Engineer: The binder covers an acidic, mostly helical surface on a DUF3516 domain-containing protein from an unclassified Arthrobacter.

The target sequence is: EWLGELIRQVDSSLLDEWTRLTTLGPDGLPGTPDVVELPEEPPSVTTNERAFRVMVRNEMFQRVKLFADEQDEALGALDAESGWTADRWAAAMDGYFGDYEDIDDGPQARGLDLLLIEKQPGTWKVRQILKDPDGNNDWGINAQIDLAASDNAGTPVVRIVGVGAP

The starting minibinder is: SYTFTTEEMRRIGREALLLMQEYDPEDVFEMMKEKYGLAKHQVKRLRHTVDILIEEYERRRGLRENQ

Computed backbone of the complex, before any changes:
């Protein structure tokens, strides 16, 4: 709700006439400088962890929706660089749909308890749980988020490690 | 269960498209399910594969007409 949250939500607004932080008045609001200076380099996407978590959630849920729709070629287009081609995704689909008739890809599947994030040096280890109709929650999409690559790309770089049940 | 490669699924999809010239699409999907032993979820995958093939065909038609 404070200046930090405002910057997170409207990072590009630092390029507006809102003044540099070095000219803040006594209440923390910007003053009126002669010149607006732009940052030489924009902040890295991984620096704002709350915003980055949202981006990671969206990336993982996109894969849940494509998996639910049996769109193996679309998944392969997203993940071929980490070795997860359309054929590999299709094999995972055959495994899952051999166990279960359906998968929840609606609002309940976006629950915070269904995306597990473990921070490690240079990477976030993530597990997106697939919500099955039996409530077993045993299948998941396991990935590593490459933080340096994400900063370079300006978006989460997802590297699928595995899709399956423990 | 049998895992179909992308190329195998596309071959089935192209056959389905040809049959759809003579048969109702839902009947064609049932025909493909029976002929290739597709599980229920693999029929759903085939439906999306057919959509992809249609989109690719329409794009190639548009490029040829413009050239």

How do they meet?

Analyst: The binder's helices 1 and 3 and its opening loop face the target's A68 to E73 and a helical stretch from D87 to F97. All structures and effects on binding here are a model's estimates, not measurements.

Engineer: What do the binder mutations H41F, Q42S and R45H do?

Analyst: They are predicted to weaken binding greatly, and no reliable pose emerges. In the starting helix 3, H41 and Q42 hydrogen-bond to the target's D94, while R45 forms a salt bridge with D72. Phenylalanine cannot make that hydrogen bond, serine is shorter and histidine is mostly neutral, so any could contribute.

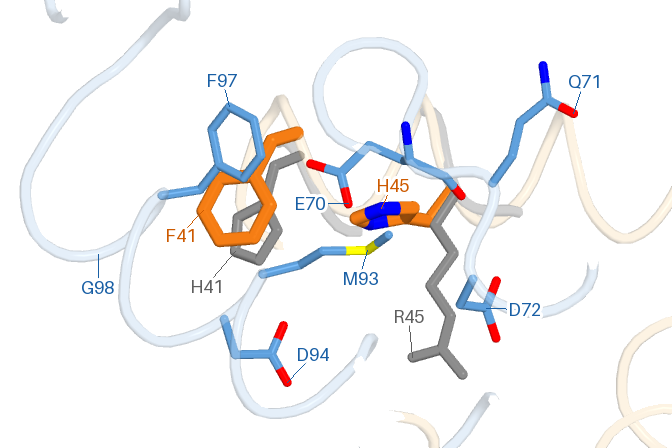
R45H and H41F overlaid on the earlier pose near target E70, D72, D94 and F97, with old side chains gray, new ones orange and target residues blue. In every panel, a dashed line is a polar contact in that particular model; the text counts only contacts that most of the models share.

Engineer: Back on the starting design, what about T6K and K44E?

Analyst: A large predicted loss, with placement uncertain. The binder's T6, in helix 1, hydrogen-bonds to target D87, and K44, in helix 3, lies against D69 and E70. Lysine may crowd the first site, and glutamate would face like charges at the second.

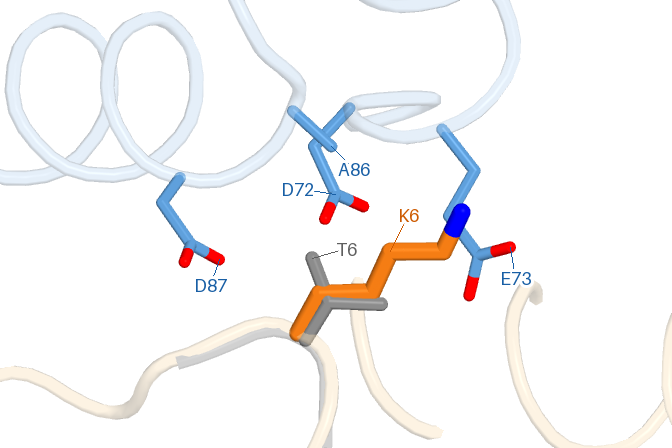
T6K overlaid on the earlier pose, beside target E73, A86 and D87.

Engineer: And T6V, V28A and H48N?

Analyst: These rank higher and become the current lead, in a shifted pose. V6 gives up threonine's side-chain hydrogen bond to target D87, keeps the backbone one and adds nonpolar contact with A86. N48, in helix 3, hydrogen-bonds to the target backbone at both D69 and E70, where histidine bonded only to D69. Either could help, while position 28 has no steady contact.

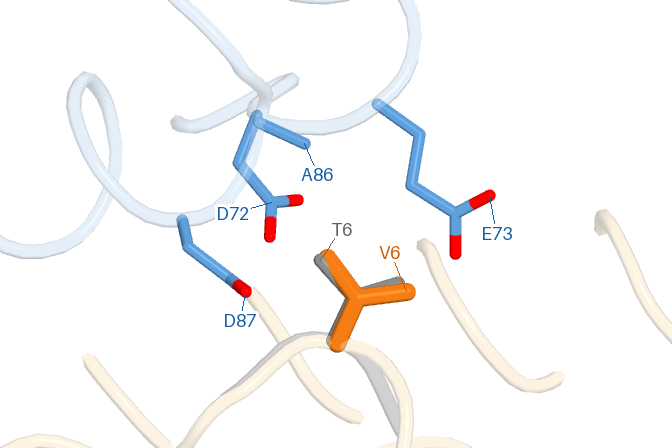
T6V among target D72, E73, A86 and D87.

Engineer: How do T5Y, R10W and R45W compare with that lead?

Analyst: They rank far lower, without a dependable pose. The binder's loop residue T5 rests on target D87, while R10 in helix 1 pairs with E73, and R45 with D72. Tryptophans cannot form those salt bridges, and the added bulk may fit poorly.

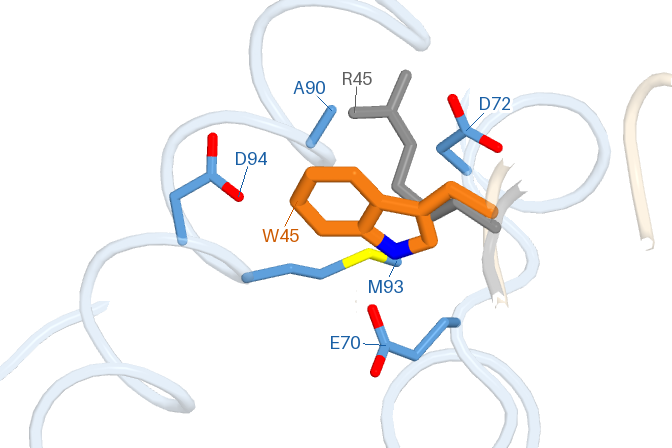
R45W overlaid on the earlier pose, near target E70, D72, M93 and D94.

Engineer: What happens with Y2R and D27E?

Analyst: They are predicted to boost binding and join the current lead. Loop position 2 only grazes target D94 before and after, and position 27 in helix 2 makes no lasting contact. As the pose shifts, binder T3 trades its hydrogen bond to D94 for packing, and T5 leaves D87. Arginine might suit the acidic surroundings, but the contacts do not explain the gain.

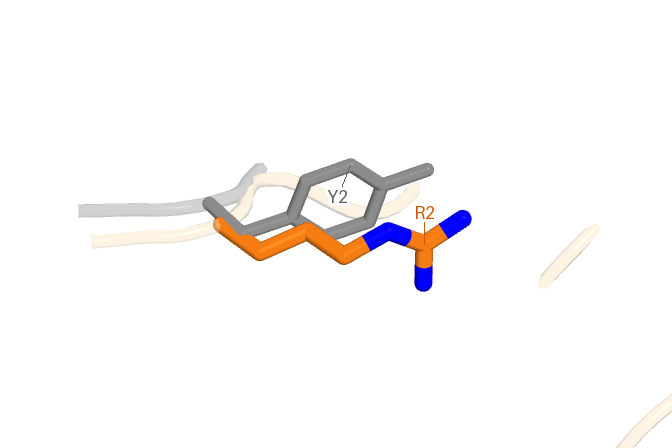
Y2R with the old binder overlaid on the new pose and no target residue close enough to draw.

Engineer: What about V6Y with L18H?

Analyst: The pair is predicted to diminish binding sharply, leaving the pose unresolved. V6 nestles against target E73, A86 and D87, where tyrosine may be too large. L18 has no steady target contact, though histidine there could disturb helix 1.

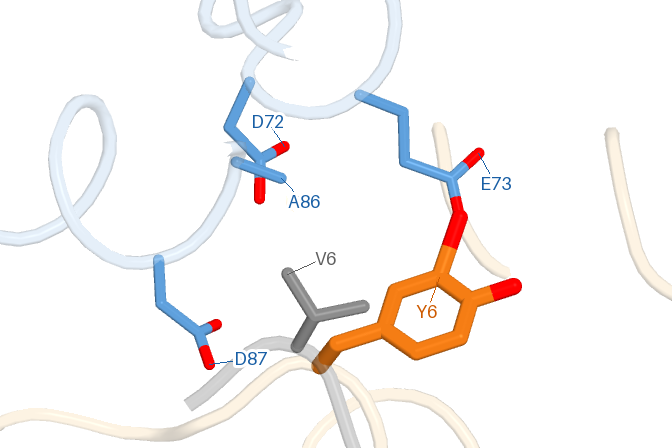
V6Y beside target D72, E73, A86 and D87.

Engineer: And L17I with R64E?

Analyst: A predicted gain, so both enter the current lead. Neither position, in helices 1 and 3 respectively, holds a contact with the target before or after. The pose moves, and binder R45 exchanges its salt bridge with D72 for one with E70, so the effect is presumably indirect.

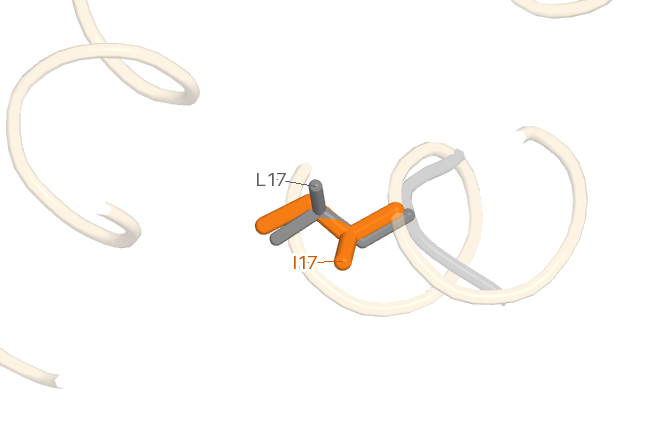
L17I with the old binder overlaid on the new pose and no target residue within drawing range.

Engineer: How do R10Y, K44M and R45Q fare?

Analyst: They rank much lower, and the model cannot place the binder with confidence. In the current lead, R10 pairs with target E73, K44 with D69, and R45 with E70 and D94, while also touching D72, A90 and M93. Neutral replacements probably cost that attraction, though their separate shares are unknown.

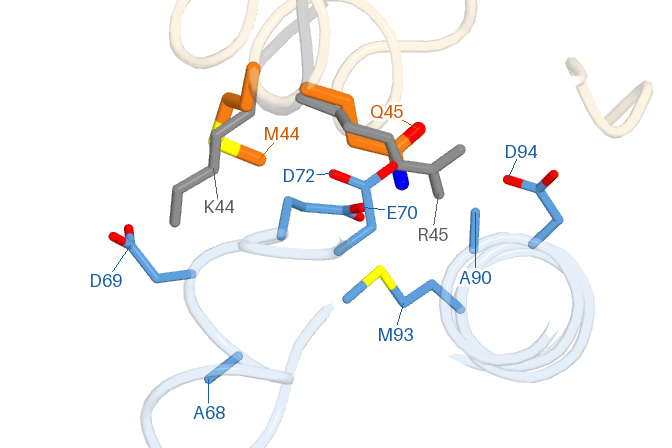
R45Q and K44M overlaid on the earlier pose, near target D69, E70, D72 and D94.

Engineer: What do K40N and L63D do?

Analyst: They are predicted to weaken binding. Neither helix 3 position steadily touches the target, yet binder R45 returns to D72, losing its salt bridges with E70 and D94 and its contact with A90. Both mutations also make the binder more negative, which may matter against this surface.

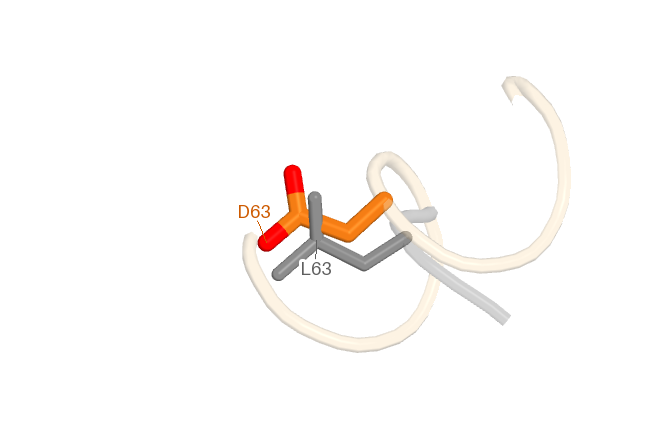
L63D with the old binder overlaid on the new pose and no target residue near enough to show.

Engineer: What about V6A and R45E?

Analyst: A large predicted loss, with no trustworthy pose. Alanine offers less surface than valine to target E73 and A86. Glutamate puts a negative charge where arginine bridged E70 and D94, making repulsion plausible.

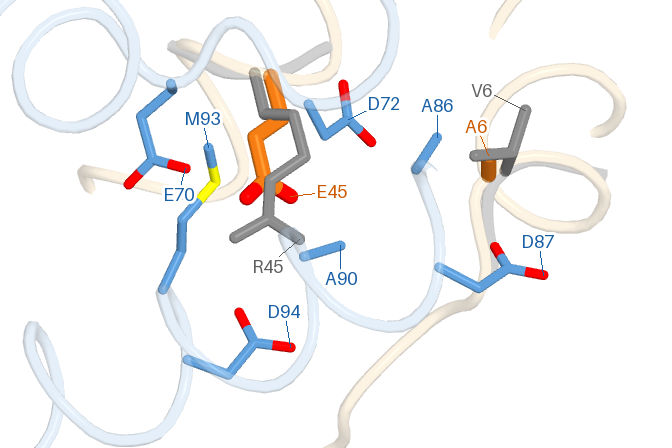
R45E and V6A overlaid on the earlier pose, with target E70, D72, A86, D87 and D94.

Engineer: And T3S with H41K?

Analyst: This trial ranks far lower. S3 gains a hydrogen bond to target D94, but K41 keeps only histidine's contacts with E70 and F97, losing D94. Binder K44 loses its hydrogen bond to the A68 backbone, and R45 switches from E70 to D72. Added positive charge is apparently not enough, and the histidine ring may fit better.

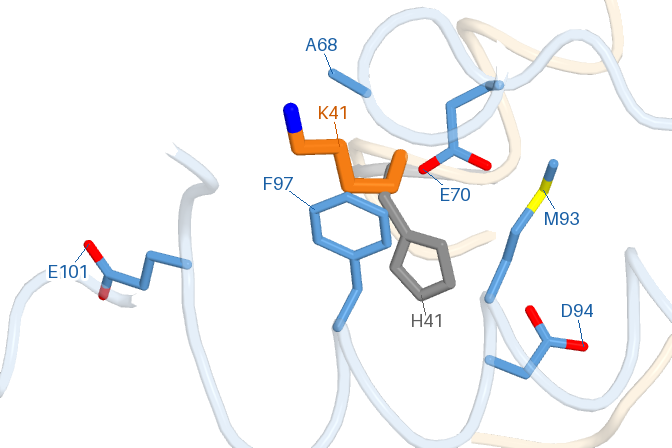
H41K near target E70, M93, D94 and F97.

Engineer: What comes of V6T, N48R and L63E?

Analyst: They are predicted to diminish binding substantially. T6 hydrogen-bonds to target D72 and D87 but loses A86. R48 forms a salt bridge with D69 in place of asparagine's bonds to the backbone, while binder K44 loses its own bridge to D69 and R45 loses its bridge to E70. E63 makes no steady contact. The new polar contacts may displace more useful ones.

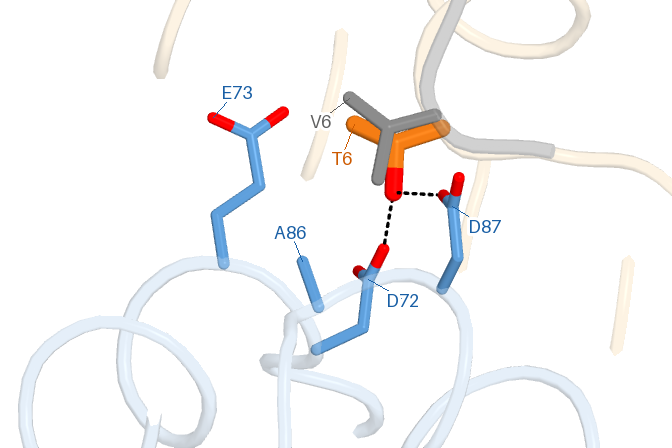
V6T beside target D72, E73, A86 and D87.

Engineer: How about V6H and L63Y?

Analyst: They rank much lower, in a shifted pose. H6 keeps target A86 and adds a hydrogen bond to D87, but loses valine's packing on E73. Binder T5 regains D87, and Y63 has no lasting contact. Fit at position 6 may matter more than hydrogen bonding.

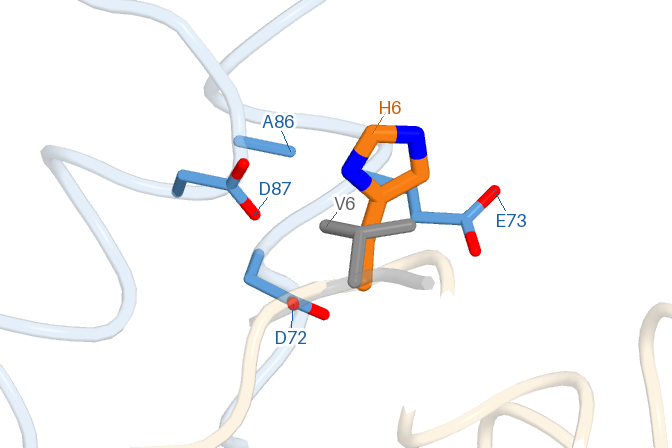
V6H among target D72, E73, A86 and D87.

Engineer: What do N48F, I52S and L63E give?

Analyst: A steep predicted loss, and the pose is uncertain. Phenylalanine cannot reproduce N48's hydrogen bonds to the target's D69 and E70 backbone, and serine offers little of I52's packing from helix 3 onto E73. Position 63 lacks a steady contact in the current lead.

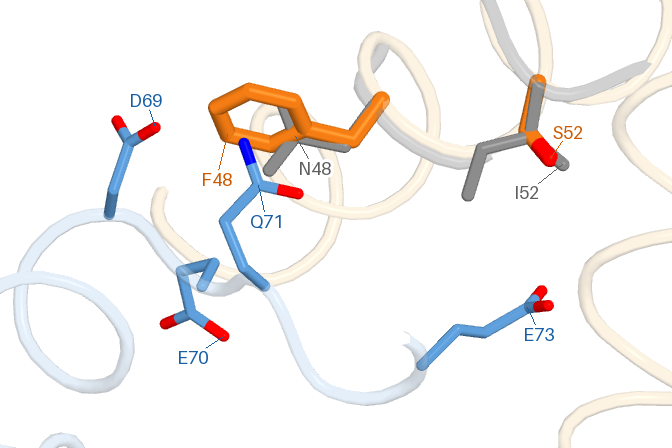
N48F and I52S overlaid on the earlier pose, beside target D69, E70, Q71 and E73.

Engineer: And R45I with N66H?

Analyst: They are predicted to weaken binding severely, with no convincing placement. Isoleucine lacks the reach and charge that let R45 bridge target E70 and D94. N66, at the end of helix 3, has no steady contact, so R45I is the likelier cause.

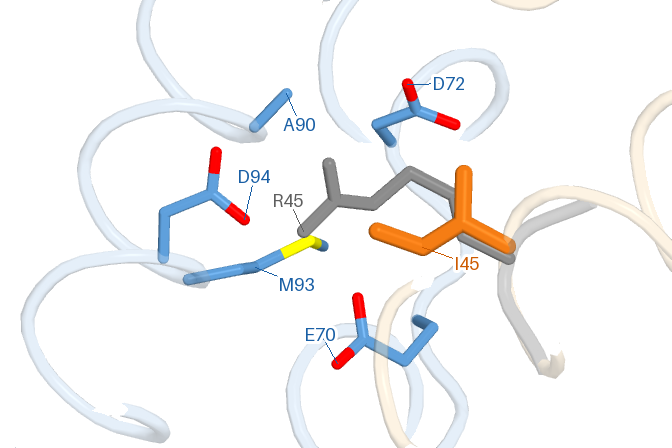
R45I overlaid on the earlier pose, near target E70, D72, A90, M93 and D94.

Engineer: What about T3K, F4Y and N48L?

Analyst: They rank far lower, without a settled pose. In the binder's loop, T3 rests on target D94 and F4 brushes A90 and D94, so larger residues may crowd them. Leucine resembles N48 in size, but its side chain cannot hydrogen-bond to the target backbone.

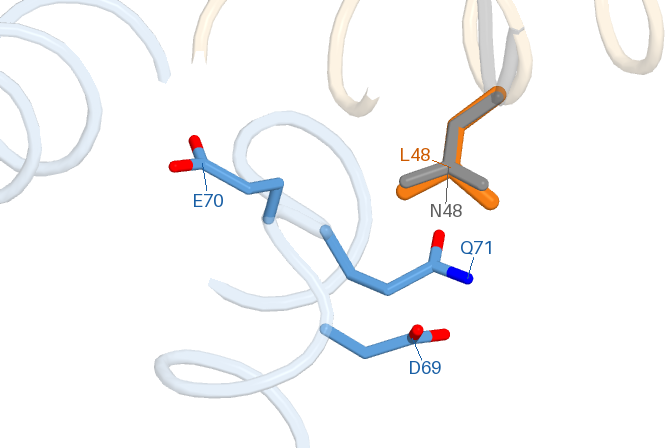
N48L overlaid on the earlier pose, beside target D69, E70 and Q71.

Engineer: Which design is best overall?

Analyst: The one carrying Y2R, T6V, L17I, D27E, V28A, H48N and R64E. It ranks far higher than the start, with a confidently predicted interface.

Its sequence is: SRTFTVEEMRRIGREAILLMQEYDPEEAFEMMKEKYGLAKHQVKRLRNTVDILIEEYERRRGLEENQ

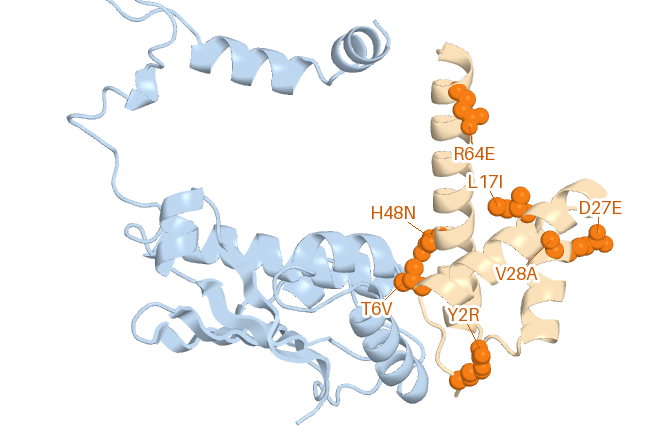
The final complex, with the target pale blue, the binder pale orange and side chains that differ from the start as orange spheres.

Engineer: So what does this target want from a binder?

Analyst: The predictions favor well-placed positive side chains: R10 against target E73, K44 against D69, and R45 between E70 and D94. They favor compact, nonpolar V6 against E73, A86 and D87, and a small amide, N48, bonding to the backbone at D69 and E70. Binder H41 packs against E70, D94 and F97, T3 and Q42 meet D94, and I52 covers E73.

Because mutations come in groups, each preference is an inference. With that caution, the predictions favor avoiding neutral or acidic residues at binder positions 10, 44 and 45, bulky residues or alanine at 6, and greasy or long side chains at 48. Extra charge or hydrogen bonding is no gain in itself, and mutations away from the interface deserve checking for how they reposition R45.